The target is a DUF4258 domain-containing protein from an Acidobacteriota bacterium.

Target sequence: MQFTIESRQLTNEYTHRASFDAQTRQTMIEAGTVDDAIGEFVRQNGSELVNLTTRARGQESIATVKKDDCVFVVRVYSA

Starting nanobody, numbered sequentially along the chain: QVQLVQSGGGLVQAGGSLRLSCAASVRVIPFLLSGWYRQAPGKQRELVADIDIFGDISYADSGKGRFTISRDNAKNTVYLQMNRLKPEDTAVYYCHAQVGIDRGDDAWGQGTQVTVSS

The two are predicted to dock like this:
Amino acid sequence: MQFTIESRQLTNEYTHRASFDAQTRQTMIEAGTVDDAIGEFVRQNGSELVNLTTRARGQESIATVKKDDCVFVVRVYSA
Amino acid sequence: QVQLVQSGGGLVQAGGSLRLSCAASVRVIPFLLSGWYRQAPGKQRELVADIDIFGDISYADSGKGRFTISRDNAKNTVYLQMNRLKPEDTAVYYCHAQVGIDRGDDAWGQGTQVTVSS
């Protein structure tokens, strides 16, 4: 199953206003589950999964990951 | 400890409108995921609407077309505009939001009663 992974950096952690990263990065990962797709994503990018929350509807999950003292918000869904 | 403070409920006649608000008690990051749930007596709590930090919105079928979720990230506030209310919309409405990046960094509002009379 193909999962789309969109990520955006949170600026200066959570003590500042909303993330204003100019770019949403997008990639696709083949996996059996959301958990596997996120696992592969963090492995490929050398990042660390902090939290994963599944939305009640809409077939998507929201994750937070860390890399190089930066925090990224990640949206994961299958097309 | 972040609290979500709700306002805007009450008693309204069928066909009327209400706007619910839910604000964080202190400044936090933009809500990663936030939304509204409701629970009528004897029923399970159910999703009404949610919105993620990317702006993607989802509505439950029961309120689709009548309810509108919105947010103001600068105010750490999420809103629910409810139009054309029906008696079956009577419930306690709760907001829920992810107010931080870590596991367990979520909060529930205190709940507000919405009562729609015929």

All structures and binding effects here are inferred by computation, not observed.

## Trial 1: I29L and D102L

Binder Ile29, in CDR1, rests against target Tyr14, while Asp102, in CDR3, only grazes target Val50 and Asn51. The predicted result is parity with the starting design, which remains the incumbent. Leu29 trades target Tyr14 for Ala18, and Leu102 stays peripheral, so neither position seems decisive.

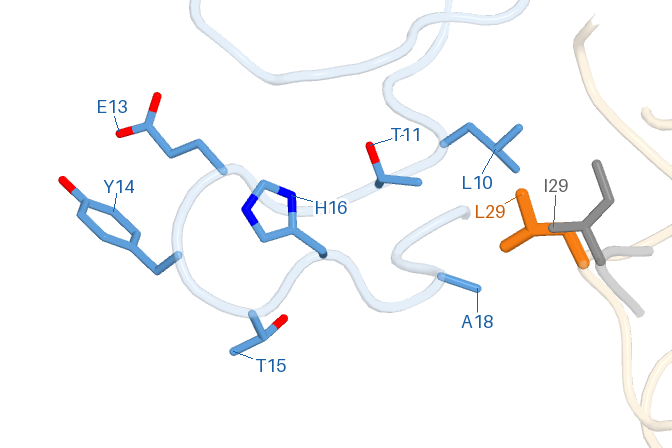
I29L near target Tyr14 and Ala18, with the old side chain gray, the new one orange and target residues blue. Throughout, dashed lines are the polar contacts of just the one model drawn; a bond that most other predictions lack is treated as absent in the text.

## Trial 2: I51R and S58V

Binder Ile51 and Ser58, in CDR2, both skim target Arg55, and Ser58 also brushes target Arg57 and Gly58. Once the swaps are made, the binder is expected to grip far more loosely than the incumbent. Val58 meets target Arg57, but binder Tyr59 loses its backbone hydrogen bond there. Arg51 may disturb the fold or repel this arginine-rich patch.

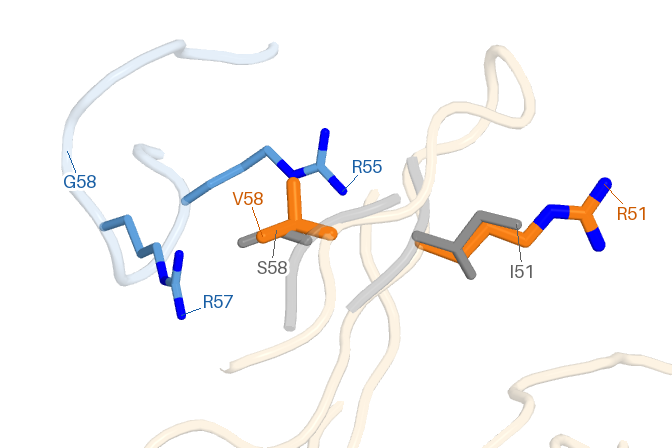
S58V and I51R near target Arg55, Arg57 and Gly58.

## Trial 3: I101H and D102L

Binder Ile101 lies against target Thr64 and Val71, with a backbone hydrogen bond to Thr64; Asp102 is peripheral. The variant engages the target less tightly in the model. His101 keeps these contacts, but D102L seemed tolerable in trial 1, so the more polar histidine is the likelier culprit.

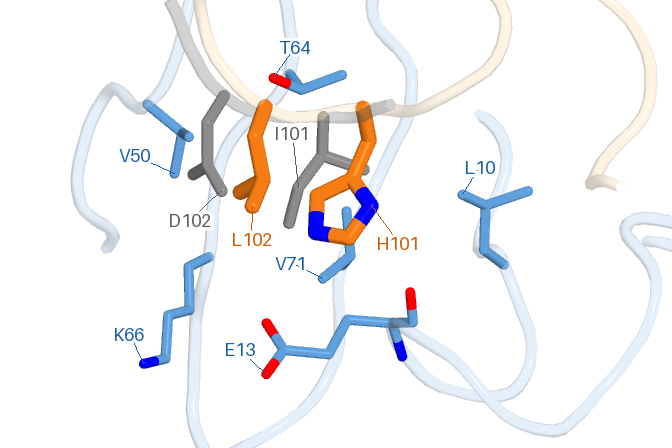
I101H and D102L near target Val50, Thr64 and Val71.

## Trial 4: I101R and D106N

Binder Ile101 holds target Thr64 and Val71, whereas Asp106 has no lasting partner. These swaps sharply decrease predicted affinity. Arg101 leaves both partners and merely brushes target Val50, and binder Tyr59 and Asp61 lose their bonds to target Arg57. A long, charged side chain probably fits poorly where isoleucine nestled.

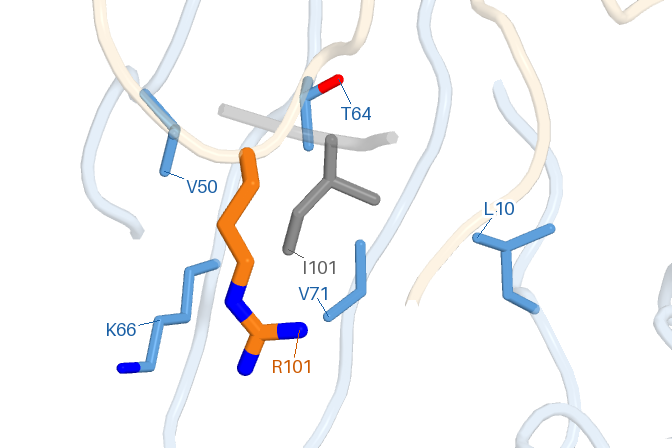
I101R near target Val50, Thr64 and Val71.

## Trial 5: D52E and S58K

Binder Asp52 forms salt bridges with target Arg55 and Arg75 and touches target Ile62, close to the like-charged Glu60; Ser58 makes only glancing contact. The computed result is a loss relative to the incumbent. Glu52 keeps the Arg75 bridge but not the Arg55 one. Lys58 brings positive charge beside target Arg55, a plausible source of repulsion.

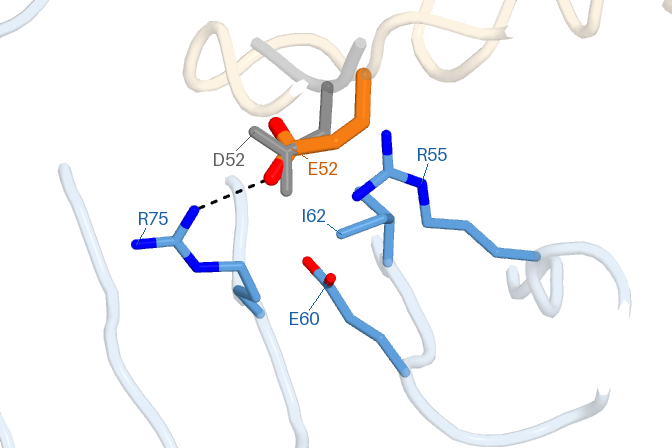
D52E among target Arg55, Glu60, Ile62 and Arg75.

## Trial 6: V28A and F54W

Binder Val28 grazes target Tyr14, and Phe54 lies across target Arg8, Val73 and Arg75. With these swaps, the modelled grip is looser. Ala28 stays marginal, while Trp54 keeps the old partners and adds target Glu6. The contacts do not explain the loss.

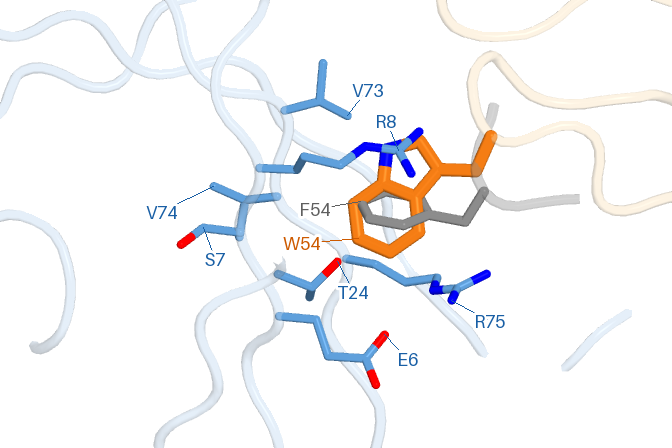
F54W near target Glu6, Arg8, Val73 and Arg75.

## Trial 7: R27Y and P30D

In CDR1, binder Arg27 leans on target His16 and Pro30 on target Ala18. The variant is predicted to engage less tightly than the incumbent. Neither new residue finds a steady partner, and binder Phe54 loses target Arg8. Removing proline may also loosen the loop.

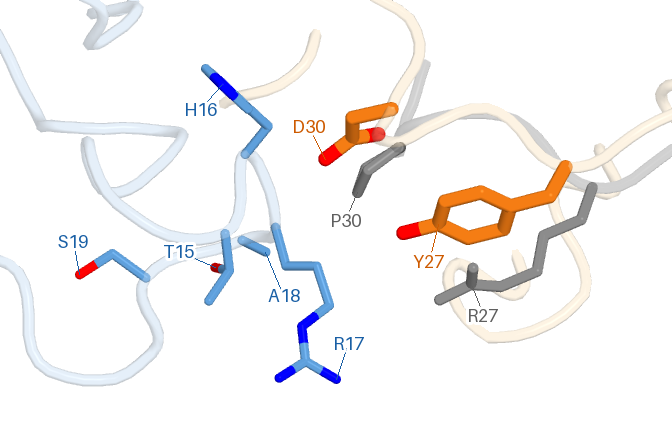
P30D and R27Y near target His16 and Ala18.

## Trial 8: L33M and F54M

Binder Leu33 sits against target Arg55, and Phe54 spans target Arg8, Val73 and Arg75. Introducing both methionines greatly decreases computed affinity. Met33 keeps its partner, but Met54 loses Val73, and binder Asp61 loses its salt bridge to target Arg57. A flexible chain may cover this patch less well than a flat ring.

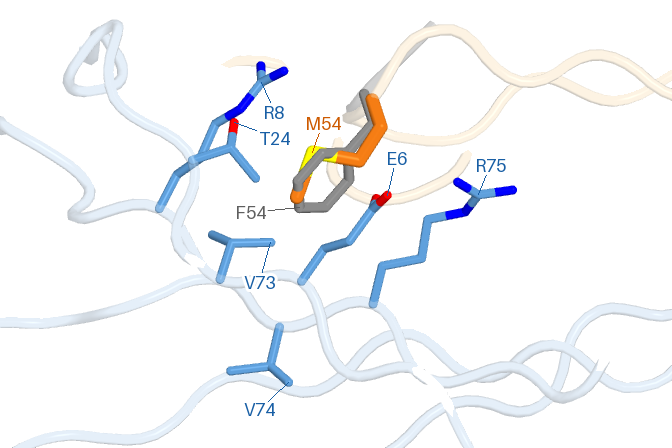
F54M near target Arg8, Val73 and Arg75.

## Trial 9: D52Q and I101Y

Binder Asp52 bridges target Arg55 and Arg75, while Ile101 contacts target Thr64 and Val71. The prediction is a large loss. No reliable placement of the binder emerges, so new contacts cannot be read. Lost charge at 52 or excess bulk at 101 could be responsible.

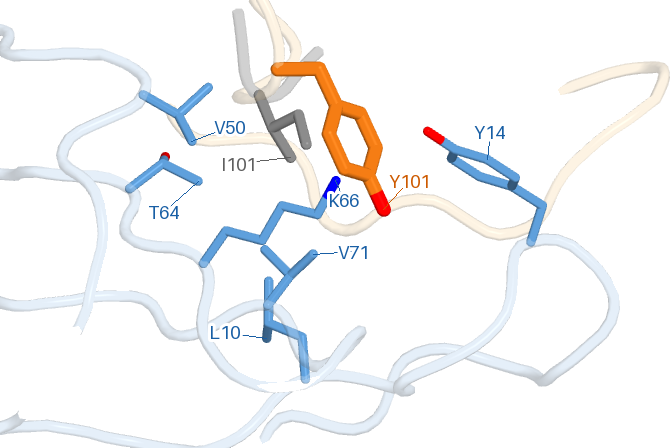
I101Y near target Thr64, Lys66 and Val71.

## Trial 10: S58R and I101G

Binder Ser58 skirts target Arg55 and Arg57, and Ile101 covers target Thr64 and Val71. After these swaps, the expected grip is far looser, and the binder's position is uncertain. Glycine removes a hydrophobic side chain and arginine adds positive charge near target arginines; either might hurt.

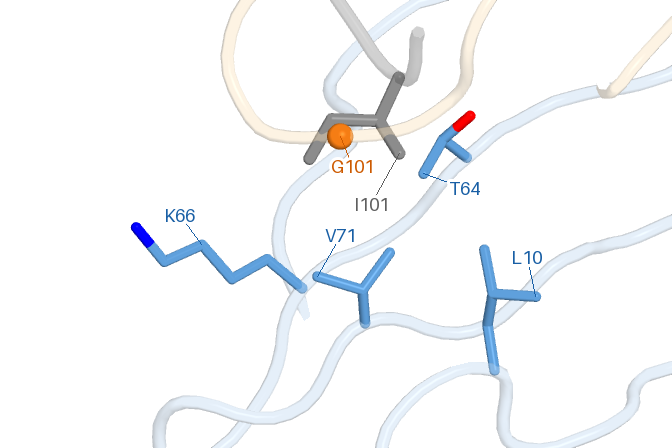
I101G near target Thr64 and Val71.

## Trial 11: D56N and I57L

Binder Asp56 forms salt bridges with target Arg55 and Arg75 and a backbone hydrogen bond to Arg55, which binder Ile57 only brushes. The variant engages less tightly in the model. Asn56 keeps the hydrogen bond but forfeits the bridges, while Leu57 remains marginal. Lost charge is the likelier cause.

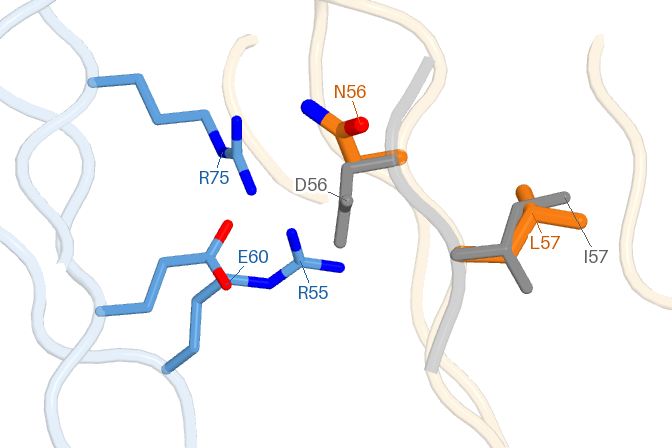
D56N and I57L near target Arg55, Glu60 and Arg75.

## Trial 12: P30Y and F54Y

Binder Pro30 touches target Ala18, and Phe54 covers target Arg8, Val73 and Arg75. These swaps strongly decrease predicted affinity and leave no dependable binding arrangement. The added hydroxyl at 54 may be hard to accommodate, or CDR1 may need its proline.

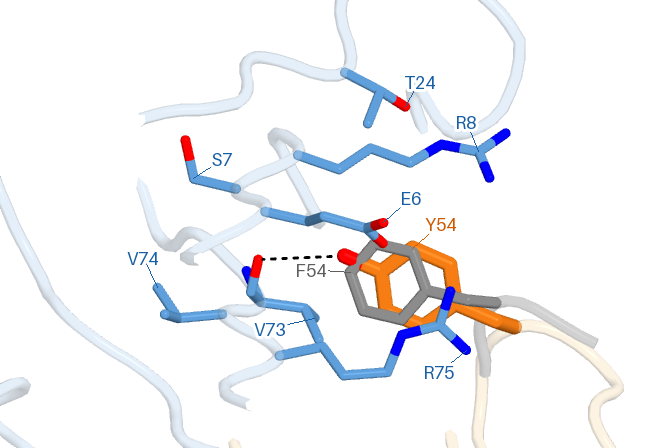
F54Y near target Arg8, Val73 and Arg75.

## Trial 13: D52E and S58Y

Binder Asp52 pairs with target Arg55 and Arg75, and Ser58 lies just within reach of target Arg57. The computed result is a gain, and this variant becomes the incumbent.

Glu52 again bridges only Arg75, and Tyr58 settles against Arg57, which loses its contacts with binder Leu47, Tyr59 and Asp61. Binder Ile53 gains target Phe20, and Phe54 gains target Val74. Trial 5 also had Glu52, so tyrosine is favored over lysine at 58, perhaps because its ring can lie along an arginine without repelling it. Whether Glu52 itself helps is unresolved.

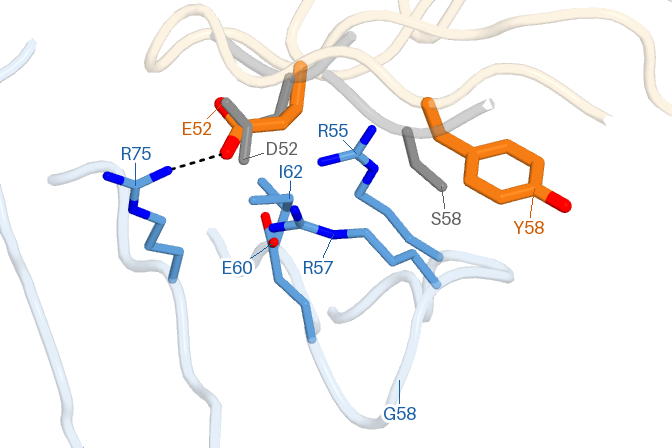
D52E and S58Y near target Arg55, Arg57 and Arg75.

## Trial 14: L32I and I57L

In the new incumbent, binder Leu32 rests on target Thr64 and Ile57 skims target Arg55. With both swaps, the binder is predicted to grip more tightly, and it takes over as incumbent, retaining Glu52 and Tyr58.

Ile32 now meets target Ile62 and Val73, and binder Gln98 gains a hydrogen bond to target Thr53. Leu57 remains marginal. A better hydrophobic fit at 32 is a plausible reason, though neither swap is tested alone.

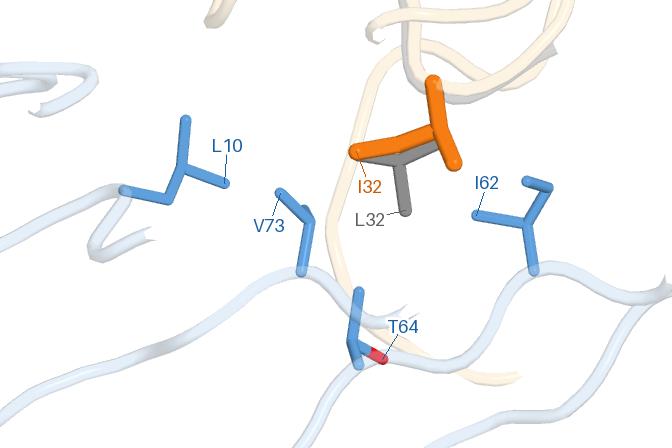
L32I near target Ile62, Thr64 and Val73.

## Trial 15: D50V and I53Y

Binder Asp50 forms a salt bridge with target Arg55, and Ile53 nestles against target Phe20 and Val73. The variant is expected to engage far less tightly, and it has no trustworthy placement. Valine cannot make the bridge, and tyrosine may crowd the hydrophobic patch.

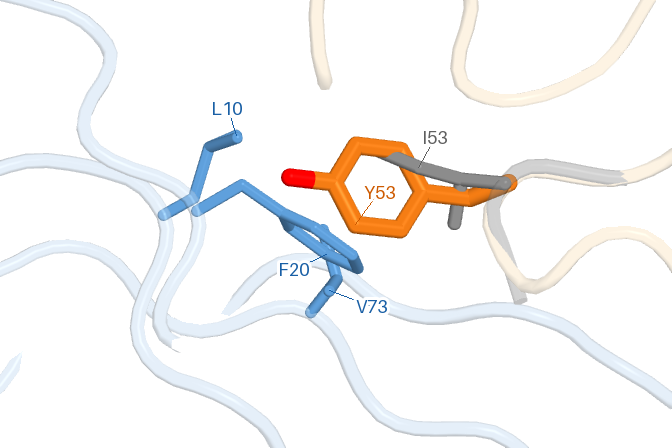
I53Y near target Leu10, Phe20 and Val73, with the variant overlaid on the earlier design's pose.

## Trial 16: Q98S and R103S

In CDR3, binder Gln98 hydrogen-bonds to target Thr53, and Arg103 grazes target Val50 and Asn51. These swaps greatly decrease modelled affinity. Ser98 keeps the hydrogen bond, but binder Ile101 loses its hold on target Thr64. The longer side chains may have helped position the loop.

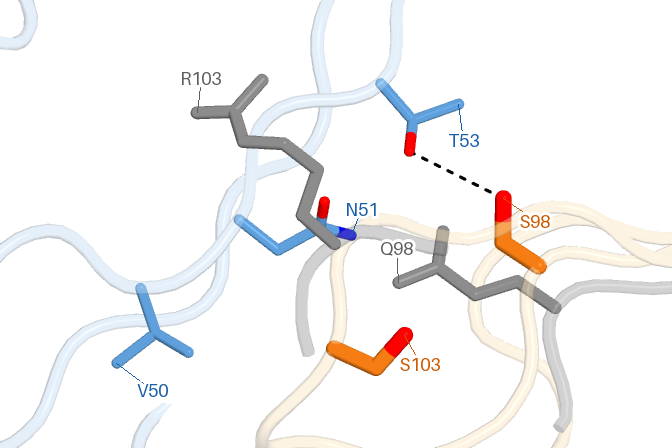
Q98S and R103S near target Val50, Asn51 and Thr53.

## Trial 17: I101T and R103F

Binder Ile101 anchors at target Thr64 and Val71, with Arg103 at the rim near target Asn51. The predicted result is a large loss. Thr101 only brushes target Val50 and Thr64, and Phe103 finds no steady partner. Threonine branches like isoleucine but may be too small and polar here.

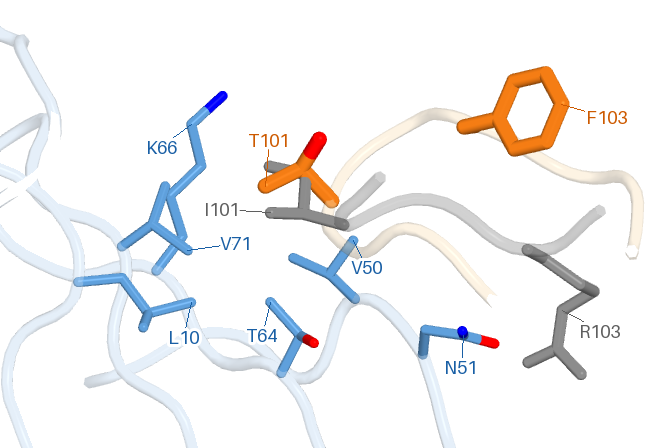
I101T and R103F near target Val50, Asn51, Thr64 and Val71.

## Trial 18: I32F and I51M

Binder Ile32 fits against target Ile62 and Val73, while Ile51 scarcely reaches target Arg55. After these swaps, the computed grip is far looser, with no reliable docked arrangement. Phenylalanine may be too bulky at 32, or Ile51 may support the fold, as trial 2 also hints.

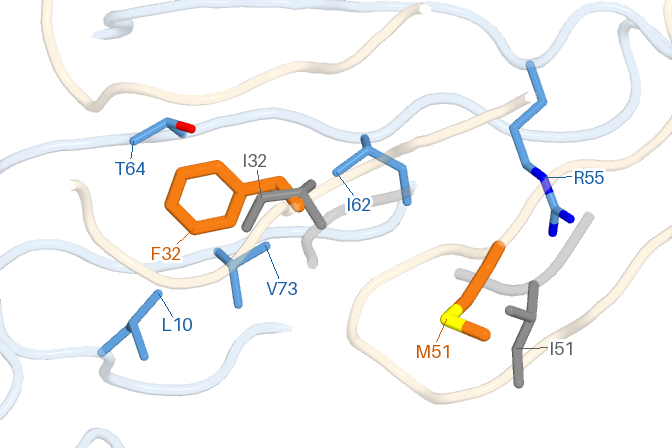
I32F and I51M near target Arg55, Ile62 and Val73.

## Trial 19: I32N and L57K

Binder Ile32 covers target Ile62 and Val73, and Leu57 skims target Arg55. The variant is predicted to engage far less tightly. Asn32 hydrogen-bonds to target Asn51 and Thr64 but loses Val73, and binder Ile101 comes away from Thr64. The new polar bonds apparently fail to replace the lost packing, and Lys57 may repel the nearby target arginines.

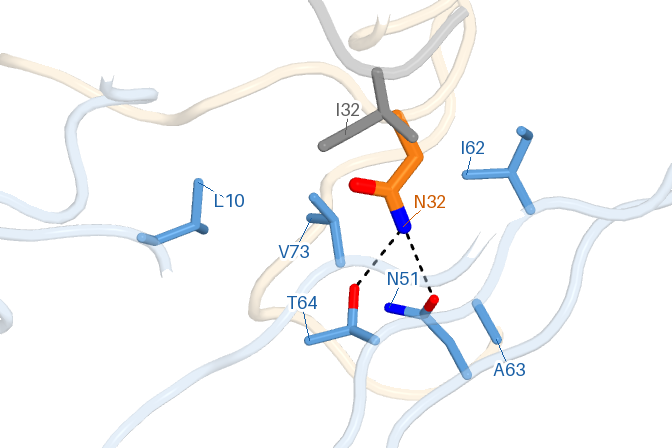
I32N near target Asn51, Ile62, Thr64 and Val73.

## What the target wants

The best design is the trial 14 incumbent, carrying L32I, D52E, I57L and S58Y. It is predicted to bind far better than the start, with a confidently modelled interface.

Final sequence: QVQLVQSGGGLVQAGGSLRLSCAASVRVIPFILSGWYRQAPGKQRELVADIEIFGDLYYADSGKGRFTISRDNAKNTVYLQMNRLKPEDTAVYYCHAQVGIDRGDDAWGQGTQVTVSS

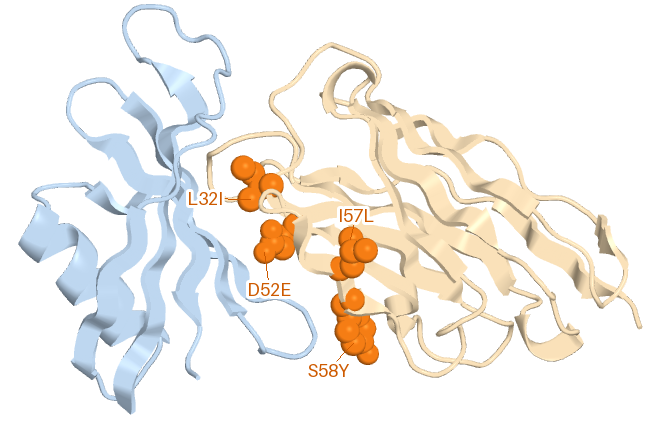
The whole final complex, with the target pale blue, the binder pale orange and side chains that differ from the start as orange spheres.

On the target's strands, the predictions favor branched hydrophobic binder residues: Ile32 against Ile62 and Val73, Ile53 against Phe20 and Val73, and Ile101 against Thr64 and Val71, with its backbone bonded to Thr64. Binder Gln98 adds a hydrogen bond to target Thr53.

Around the target's arginines, they favor acids and aromatic rings. Binder Asp50 and Asp56 pair with Arg55, which Leu33 also touches, and Glu52 pairs with Arg75. Binder Phe54 spans target Arg8, Val73, Val74 and Arg75, and Tyr58 lies against target Arg57.

The predictions disfavor neutralizing those acids, adding positive charge at binder positions 51, 57 or 58, replacing Phe54 or Ile101, and putting bulky or polar residues at 32. Because every trial changes two residues, these preferences for single positions remain inferences.